The target is a nitroreductase family deazaflavin-dependent oxidoreductase from Actinomycetota.

Target sequence: MGDHSEQFRAYLAGHRRNPLTTTLTGARVLNAFQVPWFRIAPPRGFGVLTTVGRKTGKTRRTCVRVIRNGEKVFLVSLTGSGAAWFLNVKANPRVRLRMRGGGFDGLAREITDPAMIEEGRRIYSTTVNPFDHLEYRMHRTGTPTDEKIRAMHEKWYTDGTPVVIELSAGR

Starting minibinder sequence: MKRPMTLEEFRQMMIFLFKKFKVEGFKEEDMDLLHTKDHNLLQLRAGKLIFFVTADKKTGTLEVMIRDQ

All structures and binding effects here are computed predictions, and experiments might show something different.

Do the binder mutations E9D, in helix 1, and D32S, in strand 1, help or hurt? The starting design has no reliable placement on the target, so its contacts are unknown.

Result: They hurt predicted binding. The mutant cannot be placed reliably either, leaving the cause open. The start remains the reference, meaning the best design so far, on which each mutant is built.

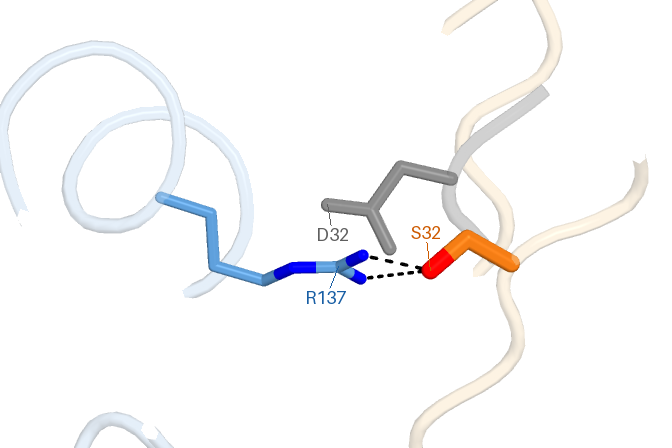
D32S near target R137, with the old side chain gray, the new one orange and target residues blue. Each close-up shows one of several predicted models, with close polar atoms joined by dashes; some don't hold up in repeat predictions, and the text doesn't count them.

Imagine a binder that differs from the reference only by L42I in strand 2 and G60P in strand 4. How would its affinity compare?

Result: Lower predicted affinity, still without a dependable pose. Proline often disrupts strands, but either mutation could be responsible.

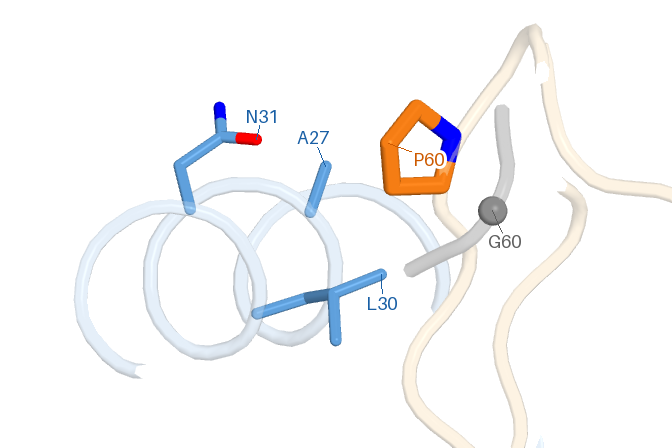
G60P near target A27, L30 and N31, with the old binder laid onto the new pose.

Does E63Q, which replaces an acid in strand 4 with its amide, damage binding?

Result: It does; modelled binding suffers. Neither version has trustworthy contacts, but the similar size of the side chains suggests that the charge matters.

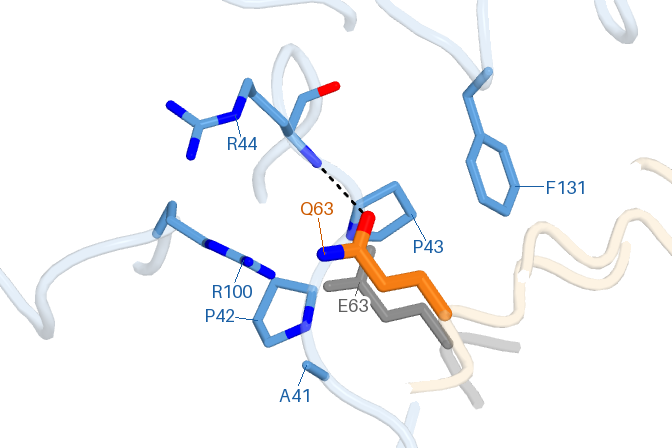
E63Q beside target P43, R44, R100 and F131.

Does Q43I, a polar-to-hydrophobic swap in strand 2, help or hurt?

Result: It helps predicted binding, and this mutant becomes the reference. The binder now takes a defined position, with I43 against target L134, R137 and M138. Isoleucine probably suits this largely nonpolar helical surface better than glutamine does.

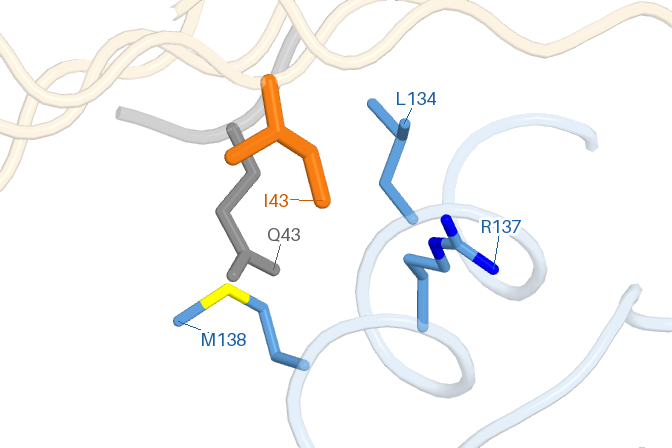
Q43I with target L134, R137 and M138.

Suppose the reference acquires K22M, in a loop with no lasting target contact, and I66L, in strand 4, where isoleucine rests on target Y11. How would affinity compare?

Result: Much lower predicted affinity, and the pose becomes uncertain again. Isoleucine's branching may matter for the strand or the fit against Y11, though the loop mutation could also be at fault.

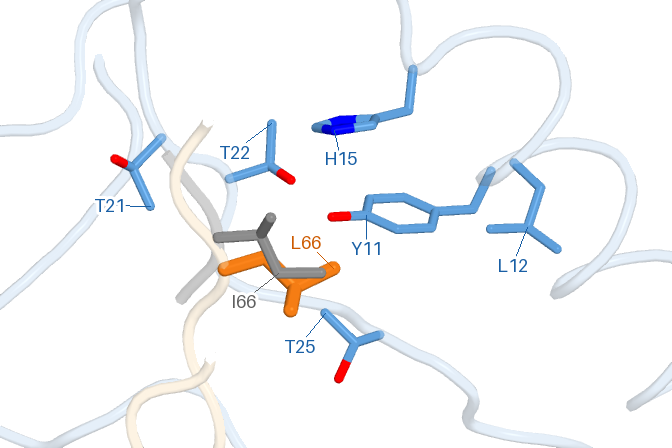
I66L near target Y11, L12 and H15.

Do F16R and F52L together damage binding? F16, in helix 1, makes no consistent target contact, while F52, in strand 3, lies against target F131, L134 and M138.

Result: They don't; predicted binding improves, and both are carried forward. The binder shifts, with L52 meeting target F131 and M138 and R16 still off the interface. Leucine may fit more easily, or arginine may suit an exposed site.

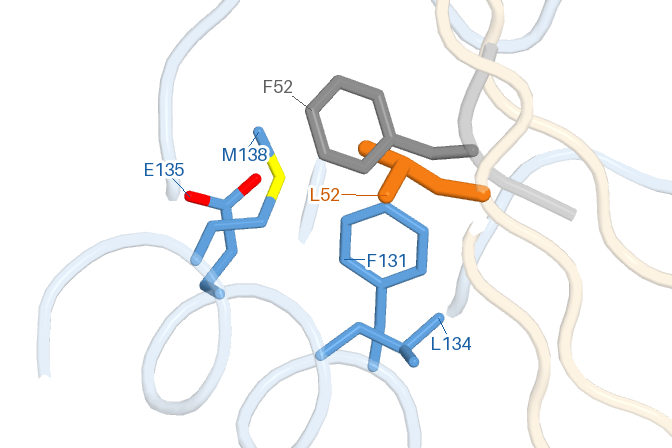
F52L among target F131, L134, E135 and M138.

Do L34M and T54A help or hurt? In strand 1, L34 touches target R137; in strand 3, T54 touches target P130, F131 and L134.

Result: They help greatly in the prediction, and both join the reference. M34 reaches target P144 as well as R137, while A54 keeps only F131. Binder H39 gains a hydrogen bond to target R44, and binder M65 leaves target P43. Longer reach at 34 and less bulk at 54 could each improve the seating.

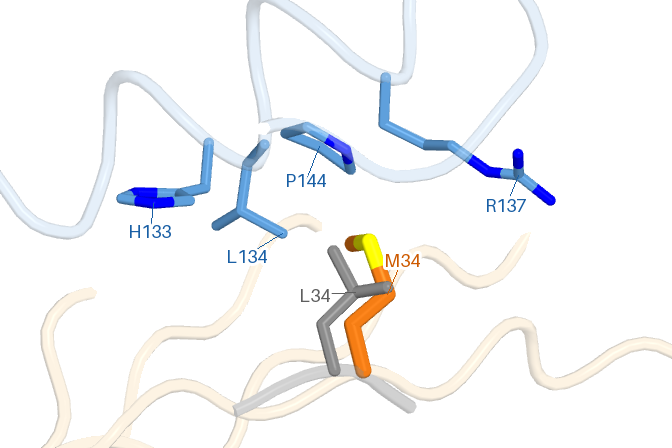
L34M with target H133, L134, R137 and P144.

Picture strand 2 carrying I43F and R45I. I43 sits against target L134, R137 and M138, and R45 only grazes M138. How would affinity compare?

Result: Far lower computed affinity than the reference. F43 loses target L134, and I45 has no stable contact. Binder L17 and I50 also part from target F38 and M138, respectively. The ring may be too bulky here, although its effect is not isolated.

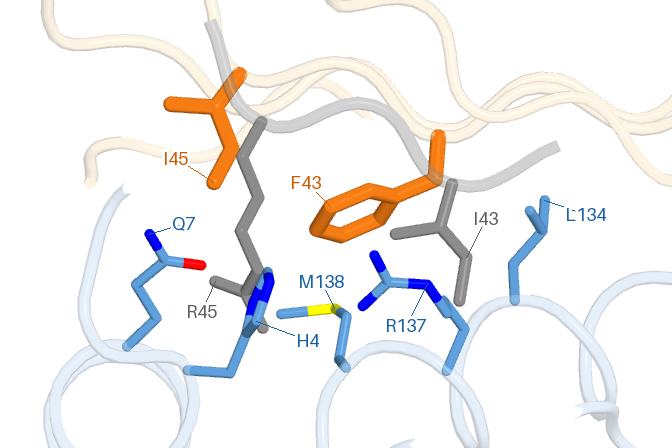
I43F and R45I with target H4, Q7, L134, R137 and M138.

Is binding damaged by M13G with E63A? M13, in helix 1, leans on target W37. E63 touches target P43 and F131, forms salt bridges with R44 and R100, and hydrogen-bonds to the R44 backbone.

Result: It is; predicted binding suffers despite new contacts elsewhere. A63 retains the packing but none of the polar bonds, G13 only brushes target W37 and F38, and binder H39 loses target R44. Lost charge pairing and a glycine-loosened helix are both plausible causes.

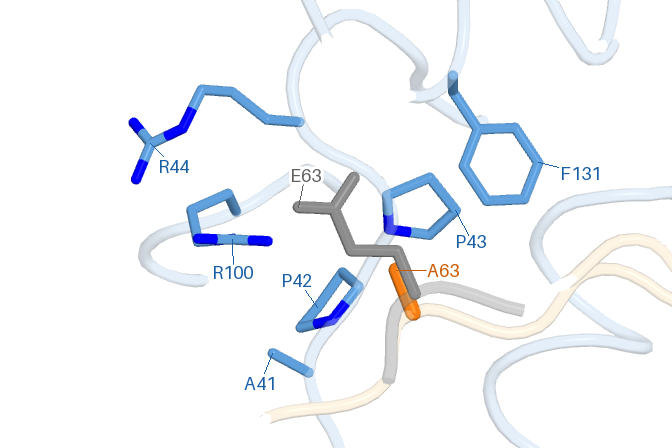
E63A beside target P43, R44, R100 and F131.

Do L17H and E63D help or hurt? L17, in helix 1, contacts target F38, and E63 pairs with target R44 and R100.

Result: They hurt modelled binding. H17 loses its contact, and D63 holds target R100 and F131 but not R44 or P43. The pose moves, and binder L62 loses its backbone hydrogen bonds to target R39 and A41. Position 63 may need length as well as charge, though L17H confounds the comparison.

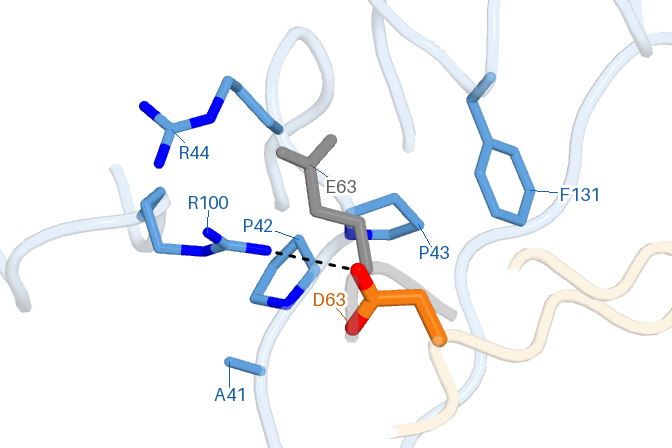
E63D near target P43, R44, R100 and F131.

Consider a mutant with just F21L and M34F. F21, in helix 1, nestles among target H4, F8, L30 and F33, while M34 meets target R137 and P144. How would its affinity compare?

Result: Comparable predicted affinity, so the reference stands. L21 merely skims target A32, whereas F34 adds target H133 and L134; binder I43 loses target M138. A gain at one site may offset a loss at the other.

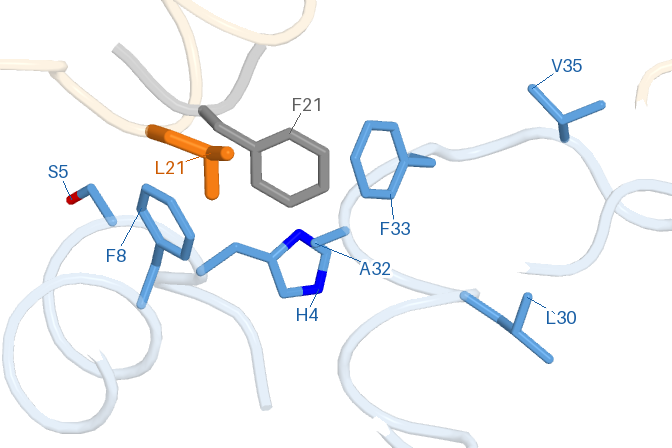
F21L among target H4, F8, L30, A32 and F33.

Does L41S damage binding? This strand 2 leucine lies against target H133 and L134.

Result: It does; predicted binding suffers badly. S41 retains only L134, and binder L17 loses target F38, although binder M34 picks up L134. Serine is probably too small and polar to cover this part of the target helix.

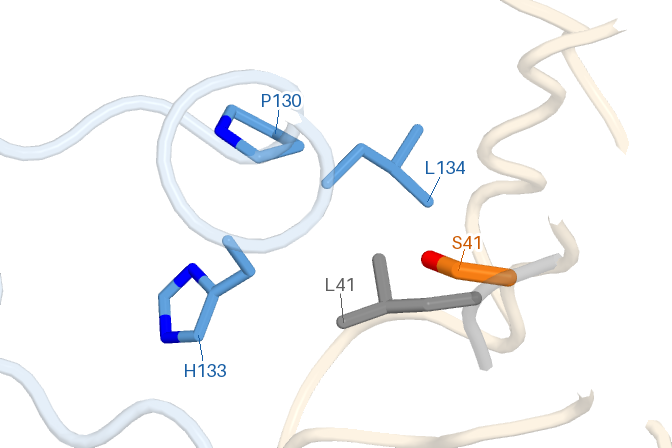
L41S with target P130, H133 and L134.

Do M34E and E63W help or hurt? They replace the methionine against target R137 and P144 and the glutamate bridging target R44 and R100.

Result: They hurt predicted binding severely, and no reliable pose remains. Tryptophan cannot form salt bridges and may crowd the site, but the new charge at 34 could contribute too.

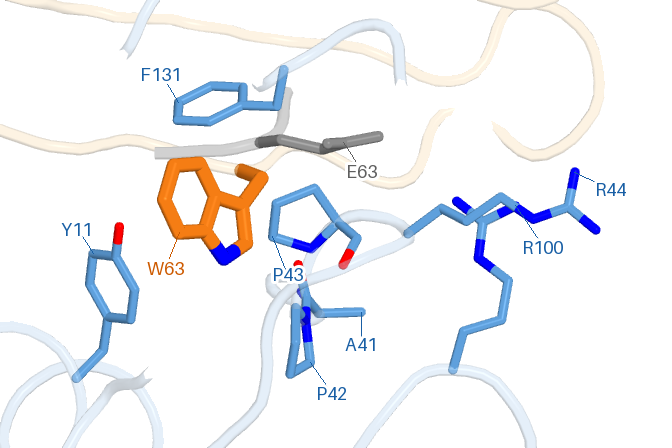
E63W near target P43, R44, R100 and F131.

Imagine V64G and D68P together in strand 4. V64 lightly touches target T23, I40, A41, P43 and F131, and D68 grazes target H15 and R16. How would affinity compare?

Result: Lower modelled affinity than the reference. The binder shifts, G64 makes a backbone hydrogen bond with target A41, P68 has no persistent contact, and binder E63 leaves target F131. Both glycine and proline could destabilize the strand.

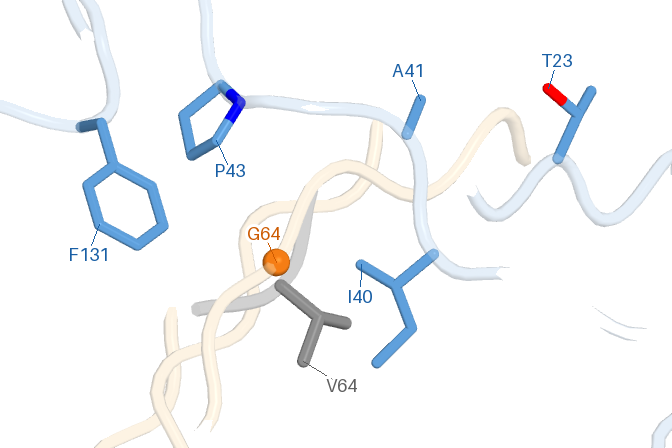
V64G with target T23, I40, A41, P43 and F131.

Do A54I and G60W damage binding? A54 rests on target F131, while G60 only brushes target F38 and R39.

Result: They do; predicted binding falls sharply. I54 touches target P130, F131 and L134, as threonine did, and W60 grazes target W37. The binder moves, breaking the hydrogen bonds from its H39 to target R44 and its L62 to target A41. Added bulk at either site may wedge the partners out of alignment.

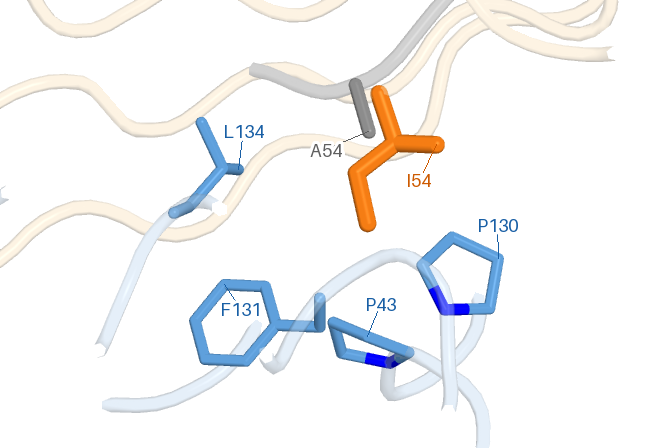
A54I beside target P43, P130, F131 and L134.

Do L41F and I43V help or hurt? L41 covers target H133 and L134, and I43 covers target L134, R137 and M138.

Result: They hurt computed binding. F41 adds target P130, but V43 scarcely reaches its partners. Strand 4 gains contacts while binder L17, H39 and L52 lose some. Valine may underfill its site, or phenylalanine may displace its neighbors.

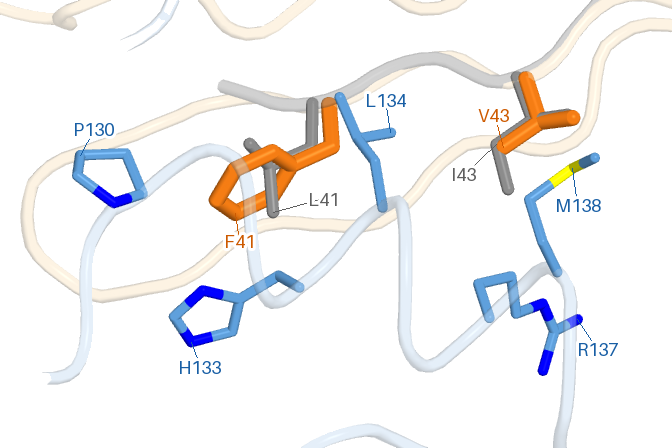
L41F and I43V with target P130, H133, L134, R137 and M138.

Take L42I alone, at a strand 2 position in marginal contact with target L134. How would affinity compare with the reference?

Result: Lower predicted affinity. I42 touches L134 just as faintly, so the contacts do not explain the drop.

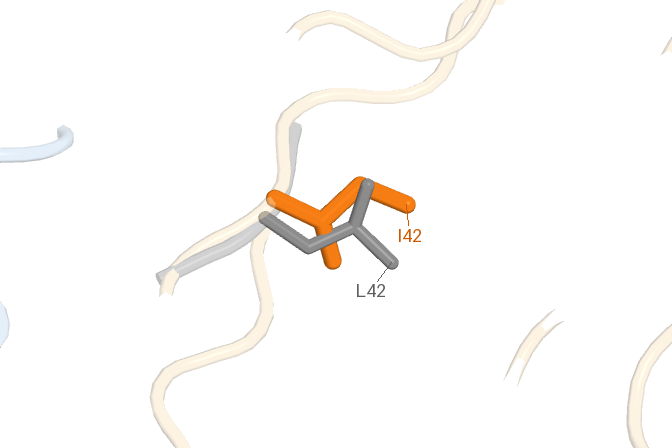
L42I, with no target residue close enough to be drawn.

Does V64G by itself damage binding? It removes the valine that skims target T23, I40, A41, P43 and F131.

Result: It does; predicted binding suffers even without D68P. Again the pose shifts, G64 bonds to the backbone of target A41, and binder E63 loses target F131. Valine's preference for strand geometry may be worth more than the added hydrogen bond.

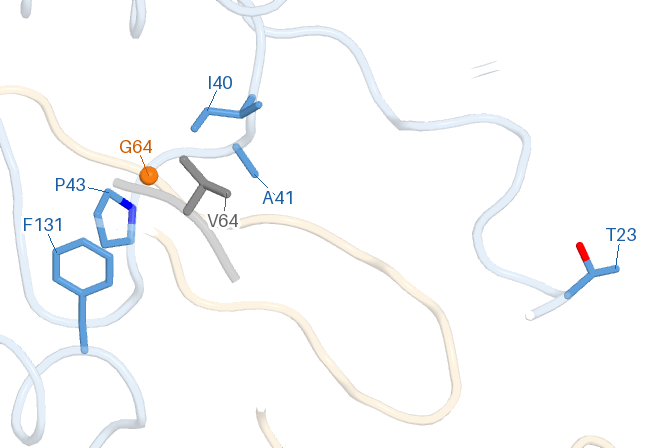
V64G near target T23, I40, A41, P43 and F131.

Do I43V and L49Y help or hurt? I43 contacts target L134, R137 and M138, while L49, in strand 3, contacts target L12 and H15.

Result: They hurt modelled binding. V43 only grazes L134 and R137. Y49 keeps target L12 and hydrogen-bonds to its backbone, but loses H15. Both mutants containing V43 pack loosely there, suggesting that valine is too short, though neither tests it alone.

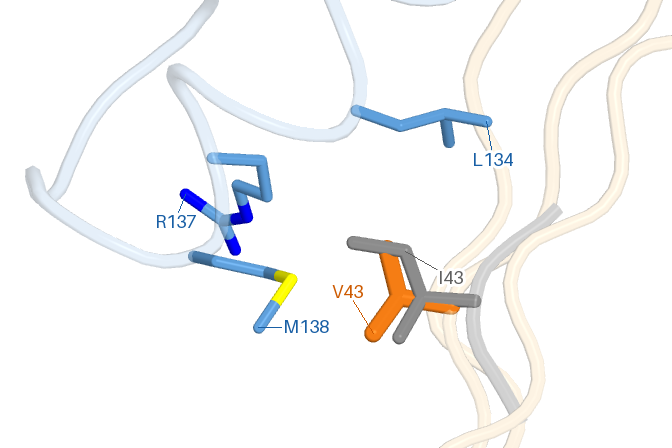
I43V beside target L134, R137 and M138.

The best design overall carries F16R, L34M, Q43I, F52L and T54A. It has a confidently modelled interface and is predicted to bind far better than the start.

Final sequence: MKRPMTLEEFRQMMIRLFKKFKVEGFKEEDMDLMHTKDHNLLILRAGKLIFLVAADKKTGTLEVMIRDQ

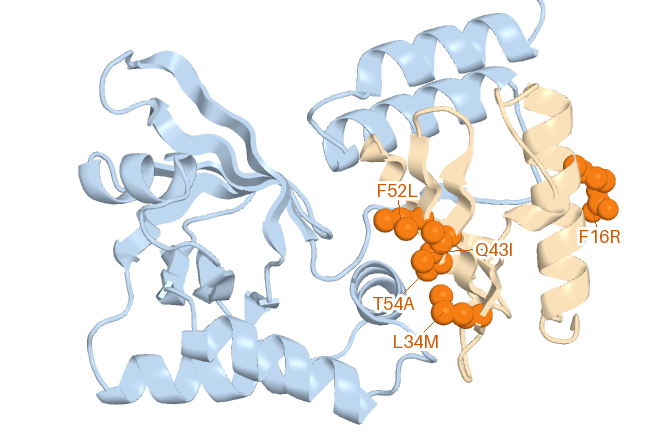
The final complex, with the target pale blue, the binder pale orange and side chains that differ from the start as orange spheres.

The predictions favor a binder that lays medium-sized hydrophobic side chains over the target helix from P130 to M138. Binder L41 and I43 have the clearest support, since polar alternatives fare worse in single-mutation comparisons. M34, L52 and a small A54 extend that surface, though each arrives with a second mutation.

Binder position 63 is best served by glutamate, which reaches both target R44 and R100, beside the backbone bonds from binder L62 to target R39 and A41. Binder D32 and R67 add salt bridges to target R137 and E135, respectively. Further packing comes from binder M13 and L17 on target W37 and F38, and from binder L49 and I66 around target Y11, L12 and H15.

The predictions disfavor neutralizing binder position 63, serine at 41, isoleucine at 42 and glycine at 64. Paired mutations also caution against proline in strand 4, a larger or smaller hydrophobic residue at 43, and added bulk at 54 or 60.